User: How can a nanobody grip a surface that mixes exposed nonpolar side chains with charged groups and flexible loops? The target is a VOC family protein from Nocardia.

Target sequence: MPNDMPSEGPAVPILPARDLAATLAFYARLGFATESYDAGYGFVQRHAIELHFAATPEHDPWRSAGMAYVPIDDVDRVYAAFVAAGVWRTDSGDPPCTDAELRRRWNIGEGLARITPPEDKPWGIREFALMDPNNNLLRFGRSS

Starting nanobody: EVQLVESGGGLVQAGGSLRLSCVASGITFSSNVQAWYRQPPGNERDWVATIYDGLTFYADSVKGRFTVSRDNAKNTLYLQMNSLEPEDTATYYCWDDRYQIWGQGTLVTVSS

Computed backbone of the complex, before any changes:
């Protein structure tokens, strides 16, 4: 049992959110506990995972550098939970909206939240990727 | 509009060669990871090759026969396929890792 006192915790990403309330609601559907300080800042927690969000109304999802790596033990289980919560799979033939709607959302920078299945990457990690509605790229993985 | 468009597929005899291209618009390849996947008829999509900066990686089934490359000036990803076998018959898809998007695919048919 590790009982060392934590003196230095993990870094916690602060990511942009074009619509903070909608972003928190998205993560709540994925099983995160959510909270906001005010209209400008919020955070989400699920098990040991913690992410913060700053309201950024002018965020352009197609010019985003918002990324985080999230180490987890059971990559396949967490993926399955997010799929069960309804995140659209990038390898699915059944998008949650019409082709015209998908193209419109894609082209005006609104993004469409999406998830890509786990696989063993050539760089030694088994991971899946989650894109949130802001095109923040979250990689959930562990060393293979 | 953000999209990846593959081209260069077609019908080829076993032992032949093809070069596939994937042109990106709305995003830039040059600082990111791209890959080729393929989906044989009636099967799931399989990884083929990845280019990561200057490094390349290949599935065992294609190593020595296929070469992935990228031309940053043309924003184009390539897959050179040599010594093609009937088992290489599939729709080939371009993939961009930063934005987690697929191209529409290009069909390669290798006849015996």
């Amino acid at each position: 049992m590790p009982n060392d006192m934590p003196s230095e915790g993990p870094a916690v990403p602060i990511l942009p959110a074009r619509d903070l309330a909608a972003t928190l609601a998205f993560y709540a559907r994925l099983g995160f506990a959510t909270e906001s300080y005010d209209a400008g800042y919020g955070f989400v927690q699920r098990h040991a995972i913690e992410l913060h969000f700053a309201a950024t109304p002018e965020h352009d999802p197609w010019r985003s550098a918002g990324m985080a790596y999230v180490p987890i033990d059971d990559v396949d289980r967490v993926y399955a939970a997010f799929v069960a919560a309804g995140v659209w799979r990038t390898d699915s033939g059944d998008p949650p909206c019409t082709d015209a709607e998908l193209r419109r959302r894609w082209n005006i920078g609104e993004g469409l939240a999406r998830i890509t299945p786990p696989e063993d990457k050539p760089w030694g990690i088994r991971e899946f990727a989650l894109m949130d509605p802001n095109n923040n790229l979250l990689r959930f993985g562990r060393s293979s | 509009e953000v999209q990846l468009v593959e081209s260069g597929g077609g019908l080829v005899q076993a032992g032949g060669s093809l070069r596939l291209s994937c042109v990106a618009s709305g995003i830039t390849f040059s600082s990111n990871v791209q890959a080729w996947y393929r989906q044989p008829p009636g099967n799931e999509r399989d990884w083929v090759a990845t280019i990561y900066d200057g490094l390349t990686f290949y599935a065992d089934s294609v190593k020595g026969r296929f070469t992935v490359s990228r031309d940053n000036a043309k924003n184009t990803l390539y897959l050179q396929m040599n010594s093609l076998e009937p088992e290489d018959t599939a729709t080939y898809y371009c993939w961009d890792d930063r934005y987690q998007i697929w191209g529409q695919g290009t069909l390669v048919t290798v006849s015996s």

Expert: It has to cover nonpolar surface while giving any buried polar groups partners to replace the water they lose. All structures and binding effects here are computed, not measured. Numbering runs sequentially along each chain, without an antibody scheme. Each design changes the binder and is compared with the template, the best design so far, initially your starting nanobody.

User: What happens with Trp95 to Gln and Arg98 to Tyr, both in CDR3?

Expert: Computed binding goes down sharply. In the template, Trp95 rests against the target's Thr116, while Arg98 lies on target Met67 and Leu137 and hydrogen-bonds to the Ser64 backbone. The new design has no reliable placement on the target, and neither change can be blamed individually.

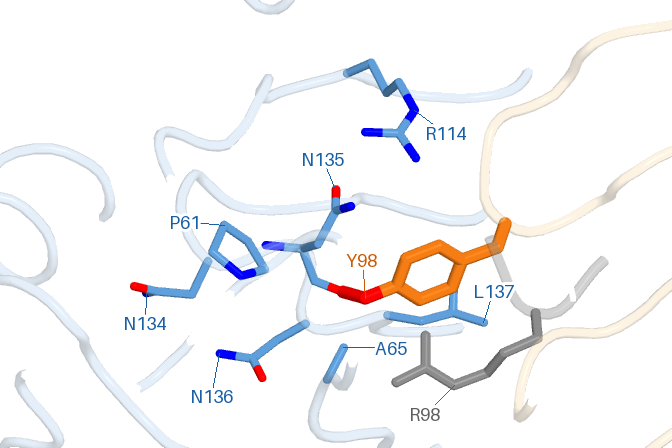
Arg98 to Tyr near target Ala65, Arg114, Asn135 and Leu137, with the old side chain gray, the new one orange and target residues blue. Each close-up shows one of several predicted models, with close polar atoms joined by dashes; the discussion ignores those that don't recur across predictions.

User: What about Phe57 to Met, in CDR2?

Expert: Predicted affinity is about the same. Methionine leans on the target's Pro122 as phenylalanine does, suggesting that either nonpolar side chain can cover that ring. The binder's Trp102 loses its hydrogen bond to the target's Thr90 backbone. The template keeps Phe57.

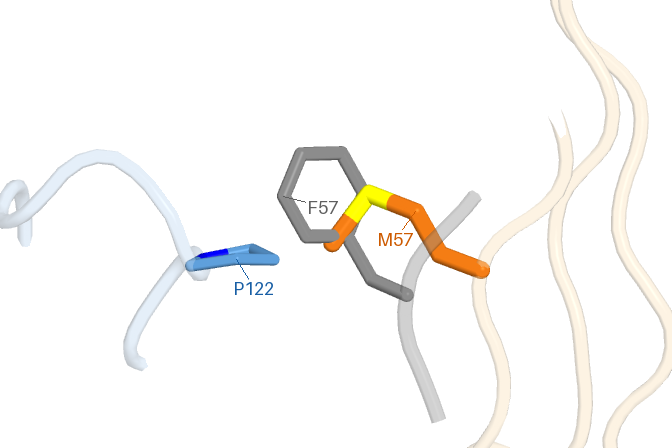
Phe57 to Met beside target Pro122.

User: And Phe57 to Trp?

Expert: Computed binding goes up, and this design becomes the template. The contacts don't explain the gain: phenylalanine touches the target's Pro122, whereas the larger tryptophan makes no consistent contact in this model.

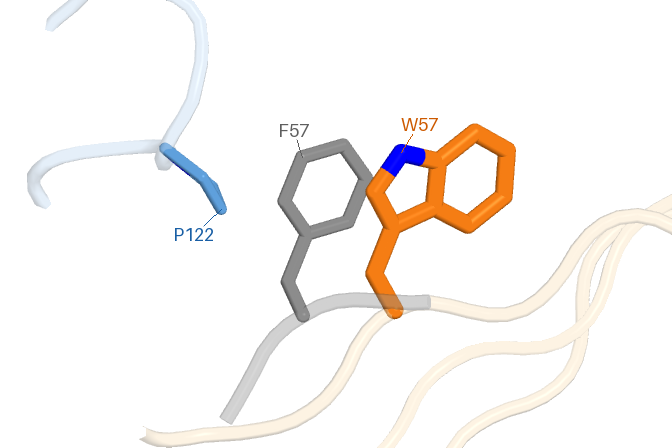
Phe57 to Trp, shown with target Pro122.

User: How does Ile101 to Gly, in CDR3, fare?

Expert: Predicted affinity is much lower. Ile101 only grazes the target's Arg114, yet with glycine the model cannot settle on a binding position. So little contact is at stake that a structural cause seems likelier: glycine may make CDR3 too flexible.

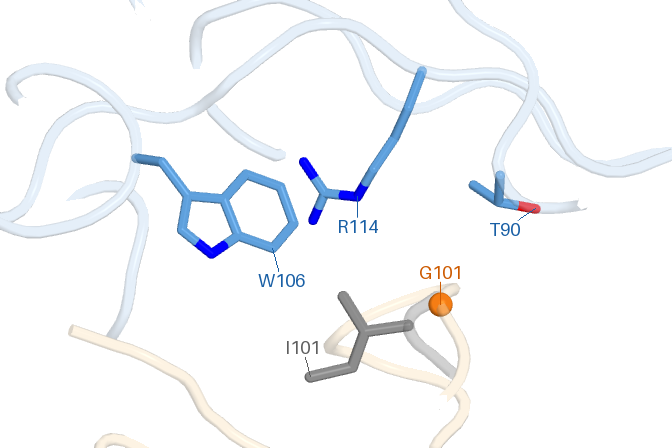
Ile101 to Gly, overlaid on the template's pose near target Thr90, Trp106 and Arg114.

User: Suppose Asp97 goes to Ser and Arg98 to Gly.

Expert: There is a large drop in computed binding, and no dependable pose. In the template, Asp97 forms a salt bridge with the target's Arg139, while Arg98 hydrogen-bonds to target Ser64 and Asn135 and covers Met67 and Leu137. Both charged CDR3 side chains go at once, so this design cannot separate their roles.

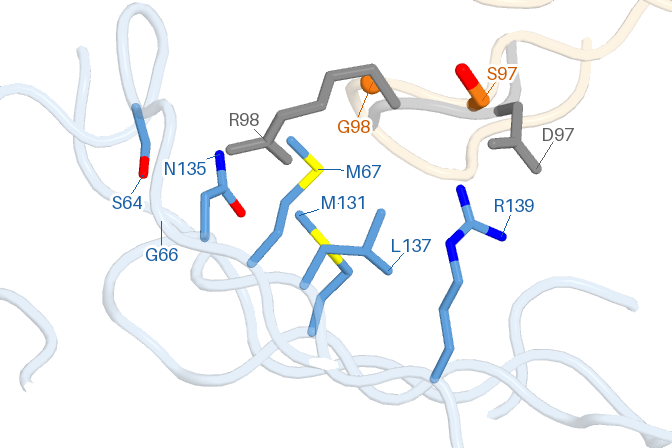
Asp97 to Ser and Arg98 to Gly, overlaid on the template's pose by target Ser64, Met67, Leu137 and Arg139.

User: What does Arg98 to Phe do?

Expert: Predicted affinity is lower. Arginine's hydrogen bonds and its packing on target Met67 and Leu137 give way to glancing contact with Met131, Leu137 and Arg139. A broad, rigid ring may fit this spot less well than a flexible chain.

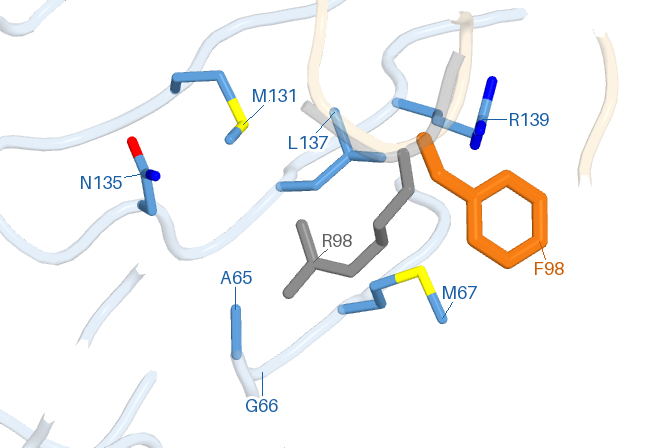
Arg98 to Phe among target Met67, Met131, Leu137 and Arg139.

User: And next door, Tyr99 to Ser?

Expert: Computed binding goes down steeply. Tyr99 lies against the target's Trp62 and hydrogen-bonds to its backbone, while its own backbone bonds to target Arg114. With serine, no convincing pose emerges. It keeps a hydroxyl but probably lacks the reach and surface to engage Trp62.

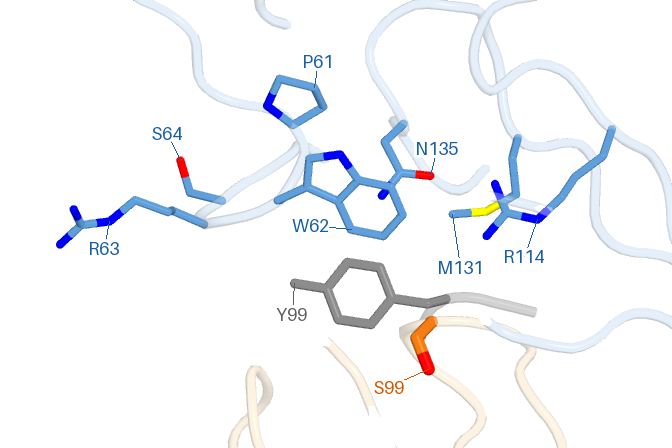
Tyr99 to Ser near target Trp62, Ser64 and Arg114.

User: What comes of Thr50 to Ile, in CDR2?

Expert: Predicted affinity is higher, so Ile50 joins Trp57 in the template. Threonine has no lasting target contact, but isoleucine nestles against the target's Pro122 and Trp123. Trading a hydroxyl for more hydrocarbon plausibly helps shield those rings from water.

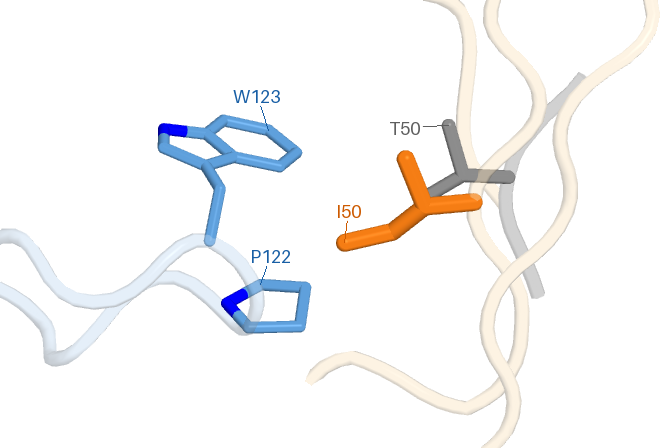
Thr50 to Ile beside target Pro122 and Trp123.

User: How about Asp97 to Tyr?

Expert: Computed binding goes down a long way. Tyrosine touches target Trp123, Leu137 and Arg139 and hydrogen-bonds to Glu127 and Arg139, but the salt bridge is gone. The binder's Tyr37, Gln100 and Trp102 also lose interactions, with target Glu119, Leu137 and Thr90 respectively. The new contacts apparently cannot replace the charge pair, and the bulk may disturb the fit.

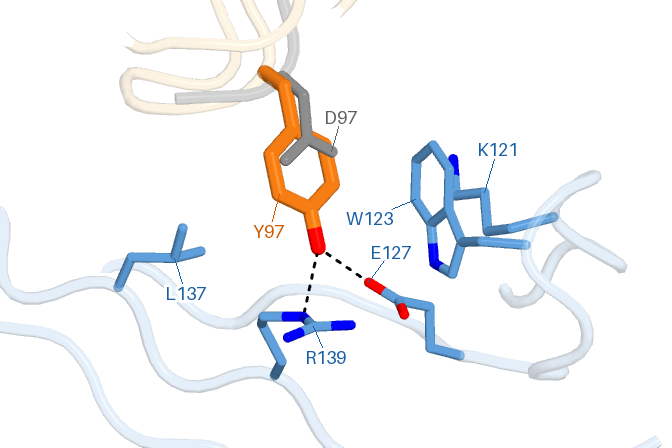
Asp97 to Tyr among target Trp123, Glu127, Leu137 and Arg139.

User: And Tyr99 to Asn?

Expert: Predicted affinity is far lower. Asparagine keeps the backbone bond to target Arg114 and adds a hydrogen bond to Asn135, but abandons Trp62. Binder Trp102 also loses a hydrogen bond to target Thr90. As with serine, a small polar group seems a poor substitute for a ring that reaches Trp62.

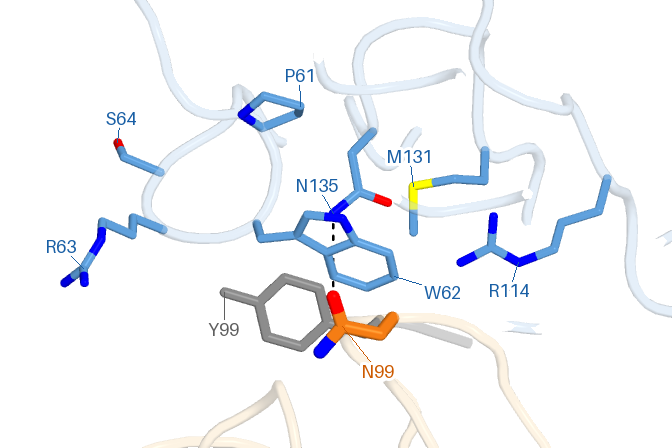
Tyr99 to Asn near target Trp62, Arg114 and Asn135.

User: What does Asp97 to Ser do by itself?

Expert: Computed binding goes down heavily, and the nanobody's placement becomes uncertain. Neutral serine cannot form the salt bridge to target Arg139. Since both a small and a large neutral replacement fare badly, the negative charge is probably what matters.

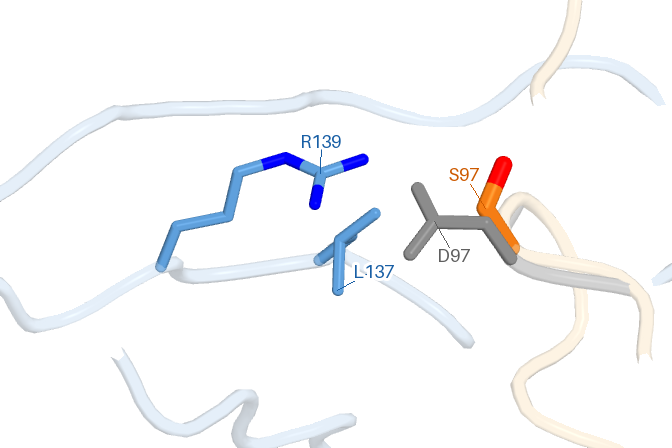
Asp97 to Ser, overlaid on the template's pose beside target Leu137 and Arg139.

User: Back in CDR2, what about Trp57 to Asp?

Expert: Predicted affinity is lower. In the current template, Trp57 covers both Pro122 and Trp123 of the target. Aspartate reaches only Pro122, and the binder's framework Trp47 loses its contact with that proline. A short, charged side chain is probably ill suited to this nonpolar patch.

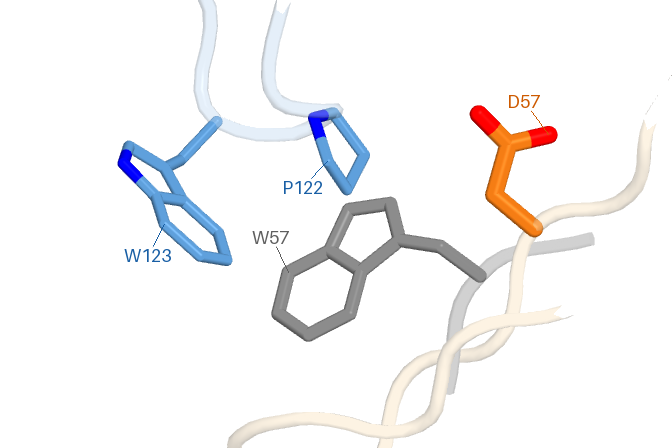
Trp57 to Asp beside target Pro122 and Trp123.

User: Take Arg98 to Leu together with Gln100 to Trp.

Expert: Computed binding goes down greatly, with no trustworthy pose. In the template, Arg98 contacts target Met67, Leu137 and Asn135. Its CDR3 neighbor Gln100 hydrogen-bonds to target Thr116 and the binder's backbone there bonds to Arg114, while the side chain fits against Ala129, Met131 and Leu137. Tryptophan might crowd that space, but this pair alone cannot show which change is responsible.

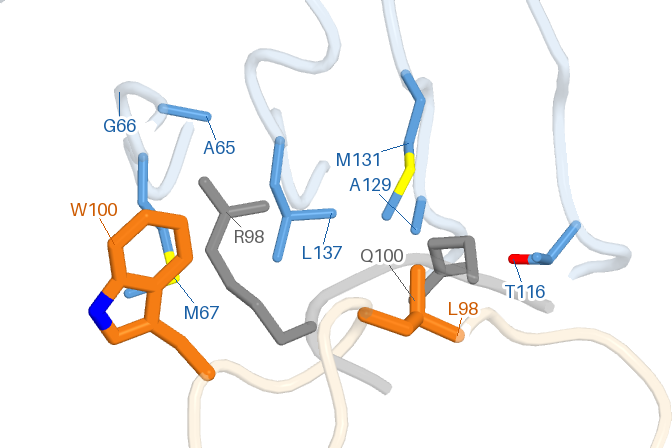
Arg98 to Leu and Gln100 to Trp near target Met67, Thr116, Ala129, Met131 and Leu137.

User: How does Ile50 to His compare?

Expert: Here predicted affinity is lower. Histidine still meets the target's Trp123 but lets go of Pro122, and binder Trp57 loses its contact with Trp123. A flat, polar ring seems to fill this space less well than branched hydrocarbon.

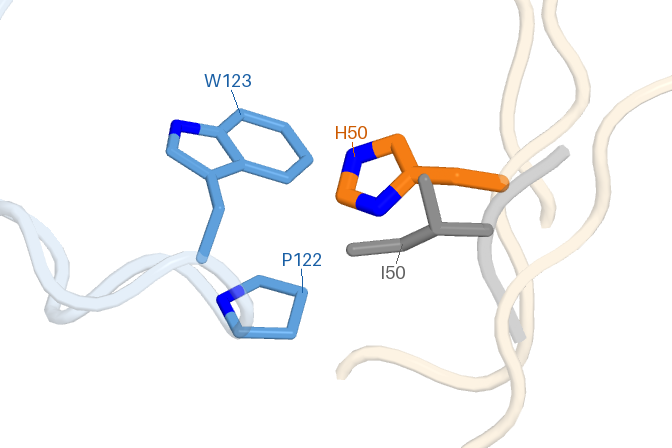
Ile50 to His beside target Pro122 and Trp123.

User: And Arg98 to Leu alone?

Expert: Computed binding is essentially unchanged, and the template keeps arginine. Leucine gives up the hydrogen bond to the target's Asn135 backbone and only brushes Met67, Met131 and Leu137. Binder Glu44 also comes near the like-charged target Asp91. Arginine's charge and hydrogen bonding thus look dispensable, which points to Trp100 as the main problem in the earlier pair.

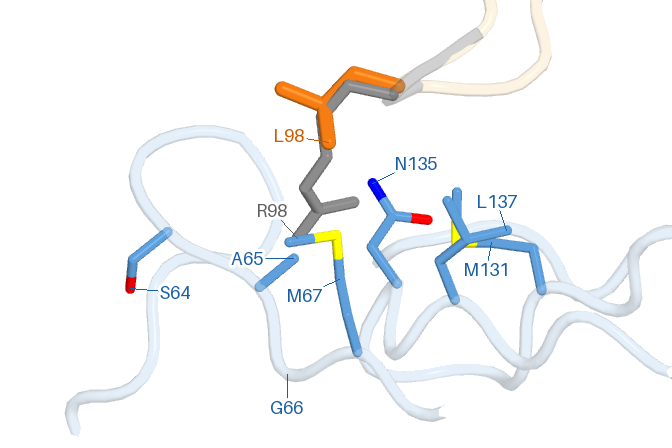
Arg98 to Leu near target Met67, Met131, Asn135 and Leu137.

User: What about Tyr99 to Val with Ile101 to Gly?

Expert: Predicted affinity is very much lower, and the model finds no secure arrangement. The design removes the ring that rests on target Trp62, along with the isoleucine that skims Arg114. Gly101 alone causes a large computed loss in an earlier template, so valine's share is unknown.

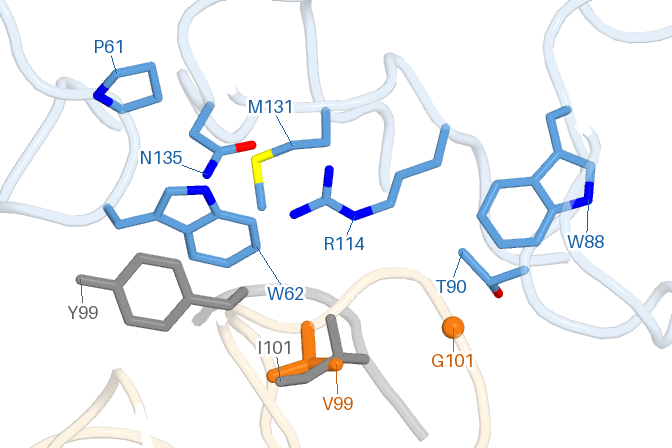
Tyr99 to Val and Ile101 to Gly, overlaid on the template's pose near target Trp62, Thr90 and Arg114.

User: Suppose Trp57 and Arg98 both go to Ile.

Expert: Computed binding goes down sharply, and the nanobody shifts on the target. Position 57 leaves target Pro122 and Trp123 for Trp106, while position 98 leaves Met67, Leu137 and Asn135 for Thr116 and Met131. The new contacts probably reflect the displaced pose, which cannot be pinned on either change.

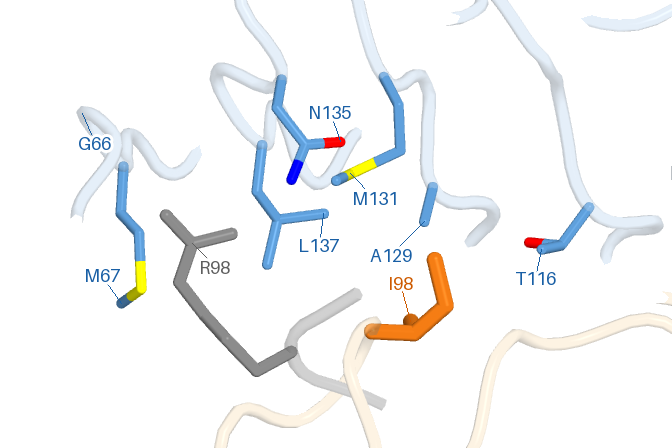
Arg98 to Ile among target Met67, Thr116, Met131 and Leu137.

User: What happens with Thr28 to Asp, in CDR1, and Trp95 to Glu?

Expert: Predicted affinity is higher, and both changes enter the template. Neither position holds a steady target contact before or after. Elsewhere, framework Arg45 gains hydrogen bonds to target Thr90 and packs against Asp91. Meanwhile, binder Ile27 leaves target Trp62, Gln100 leaves Leu137, and Trp102 loses its hydrogen bond to the Thr90 backbone. The gain may be indirect, and neither change can be credited alone.

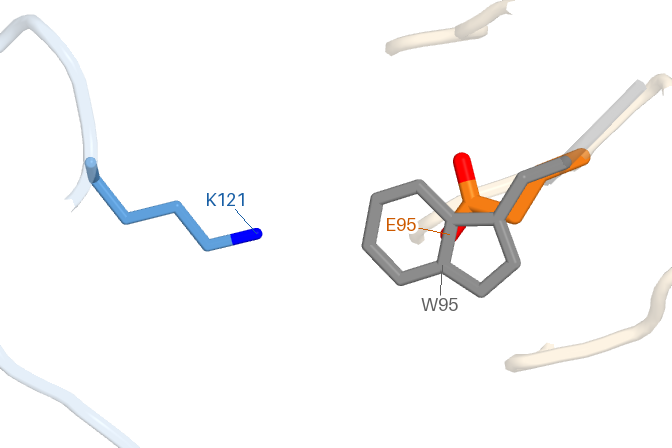
Trp95 to Glu, shown with target Lys121.

User: Which design is best overall?

Expert: That latest one, carrying Thr28 to Asp, Thr50 to Ile, Phe57 to Trp and Trp95 to Glu. Its predicted affinity is far higher than the starting nanobody's, and its interface is modelled with confidence.

Final sequence: EVQLVESGGGLVQAGGSLRLSCVASGIDFSSNVQAWYRQPPGNERDWVAIIYDGLTWYADSVKGRFTVSRDNAKNTLYLQMNSLEPEDTATYYCEDDRYQIWGQGTLVTVSS

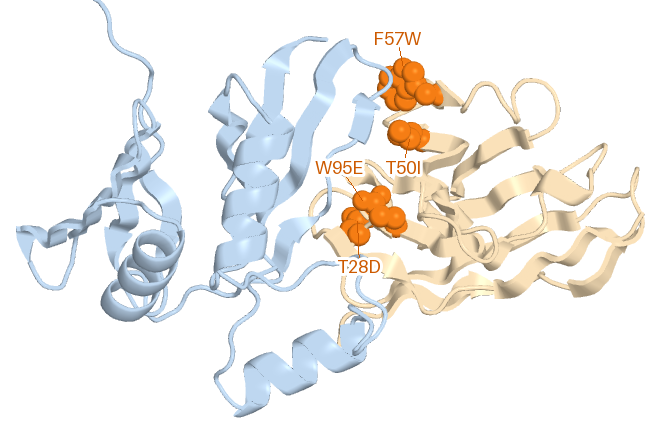
The whole final complex, with the target pale blue, the binder pale orange and side chains that differ from the start as orange spheres.

User: So what does this target want from a binder?

Expert: The predictions favor a CDR3 with a negative charge at 97 facing target Arg139, and tyrosine at 99 against target Trp62. They favor keeping Gln100, which hydrogen-bonds to target Thr116 and fits against Ala129 and Met131, and Ile101, which may steady the loop. Position 98, near target Met67 and Leu137, accepts arginine or leucine more readily than phenylalanine.

In CDR2, they favor nonpolar cover for target Pro122 and Trp123: isoleucine at 50 and tryptophan at 57, supported by framework Trp47. The framework also contributes Tyr37 against target Glu119, and Arg45 and Trp102 around target Thr90. Asp28 and Glu95 are supported only as a pair.

The predictions argue against neutral residues at 97, small polar ones at 99, glycine at 101, histidine at 50, aspartate at 57 and probably tryptophan at 100.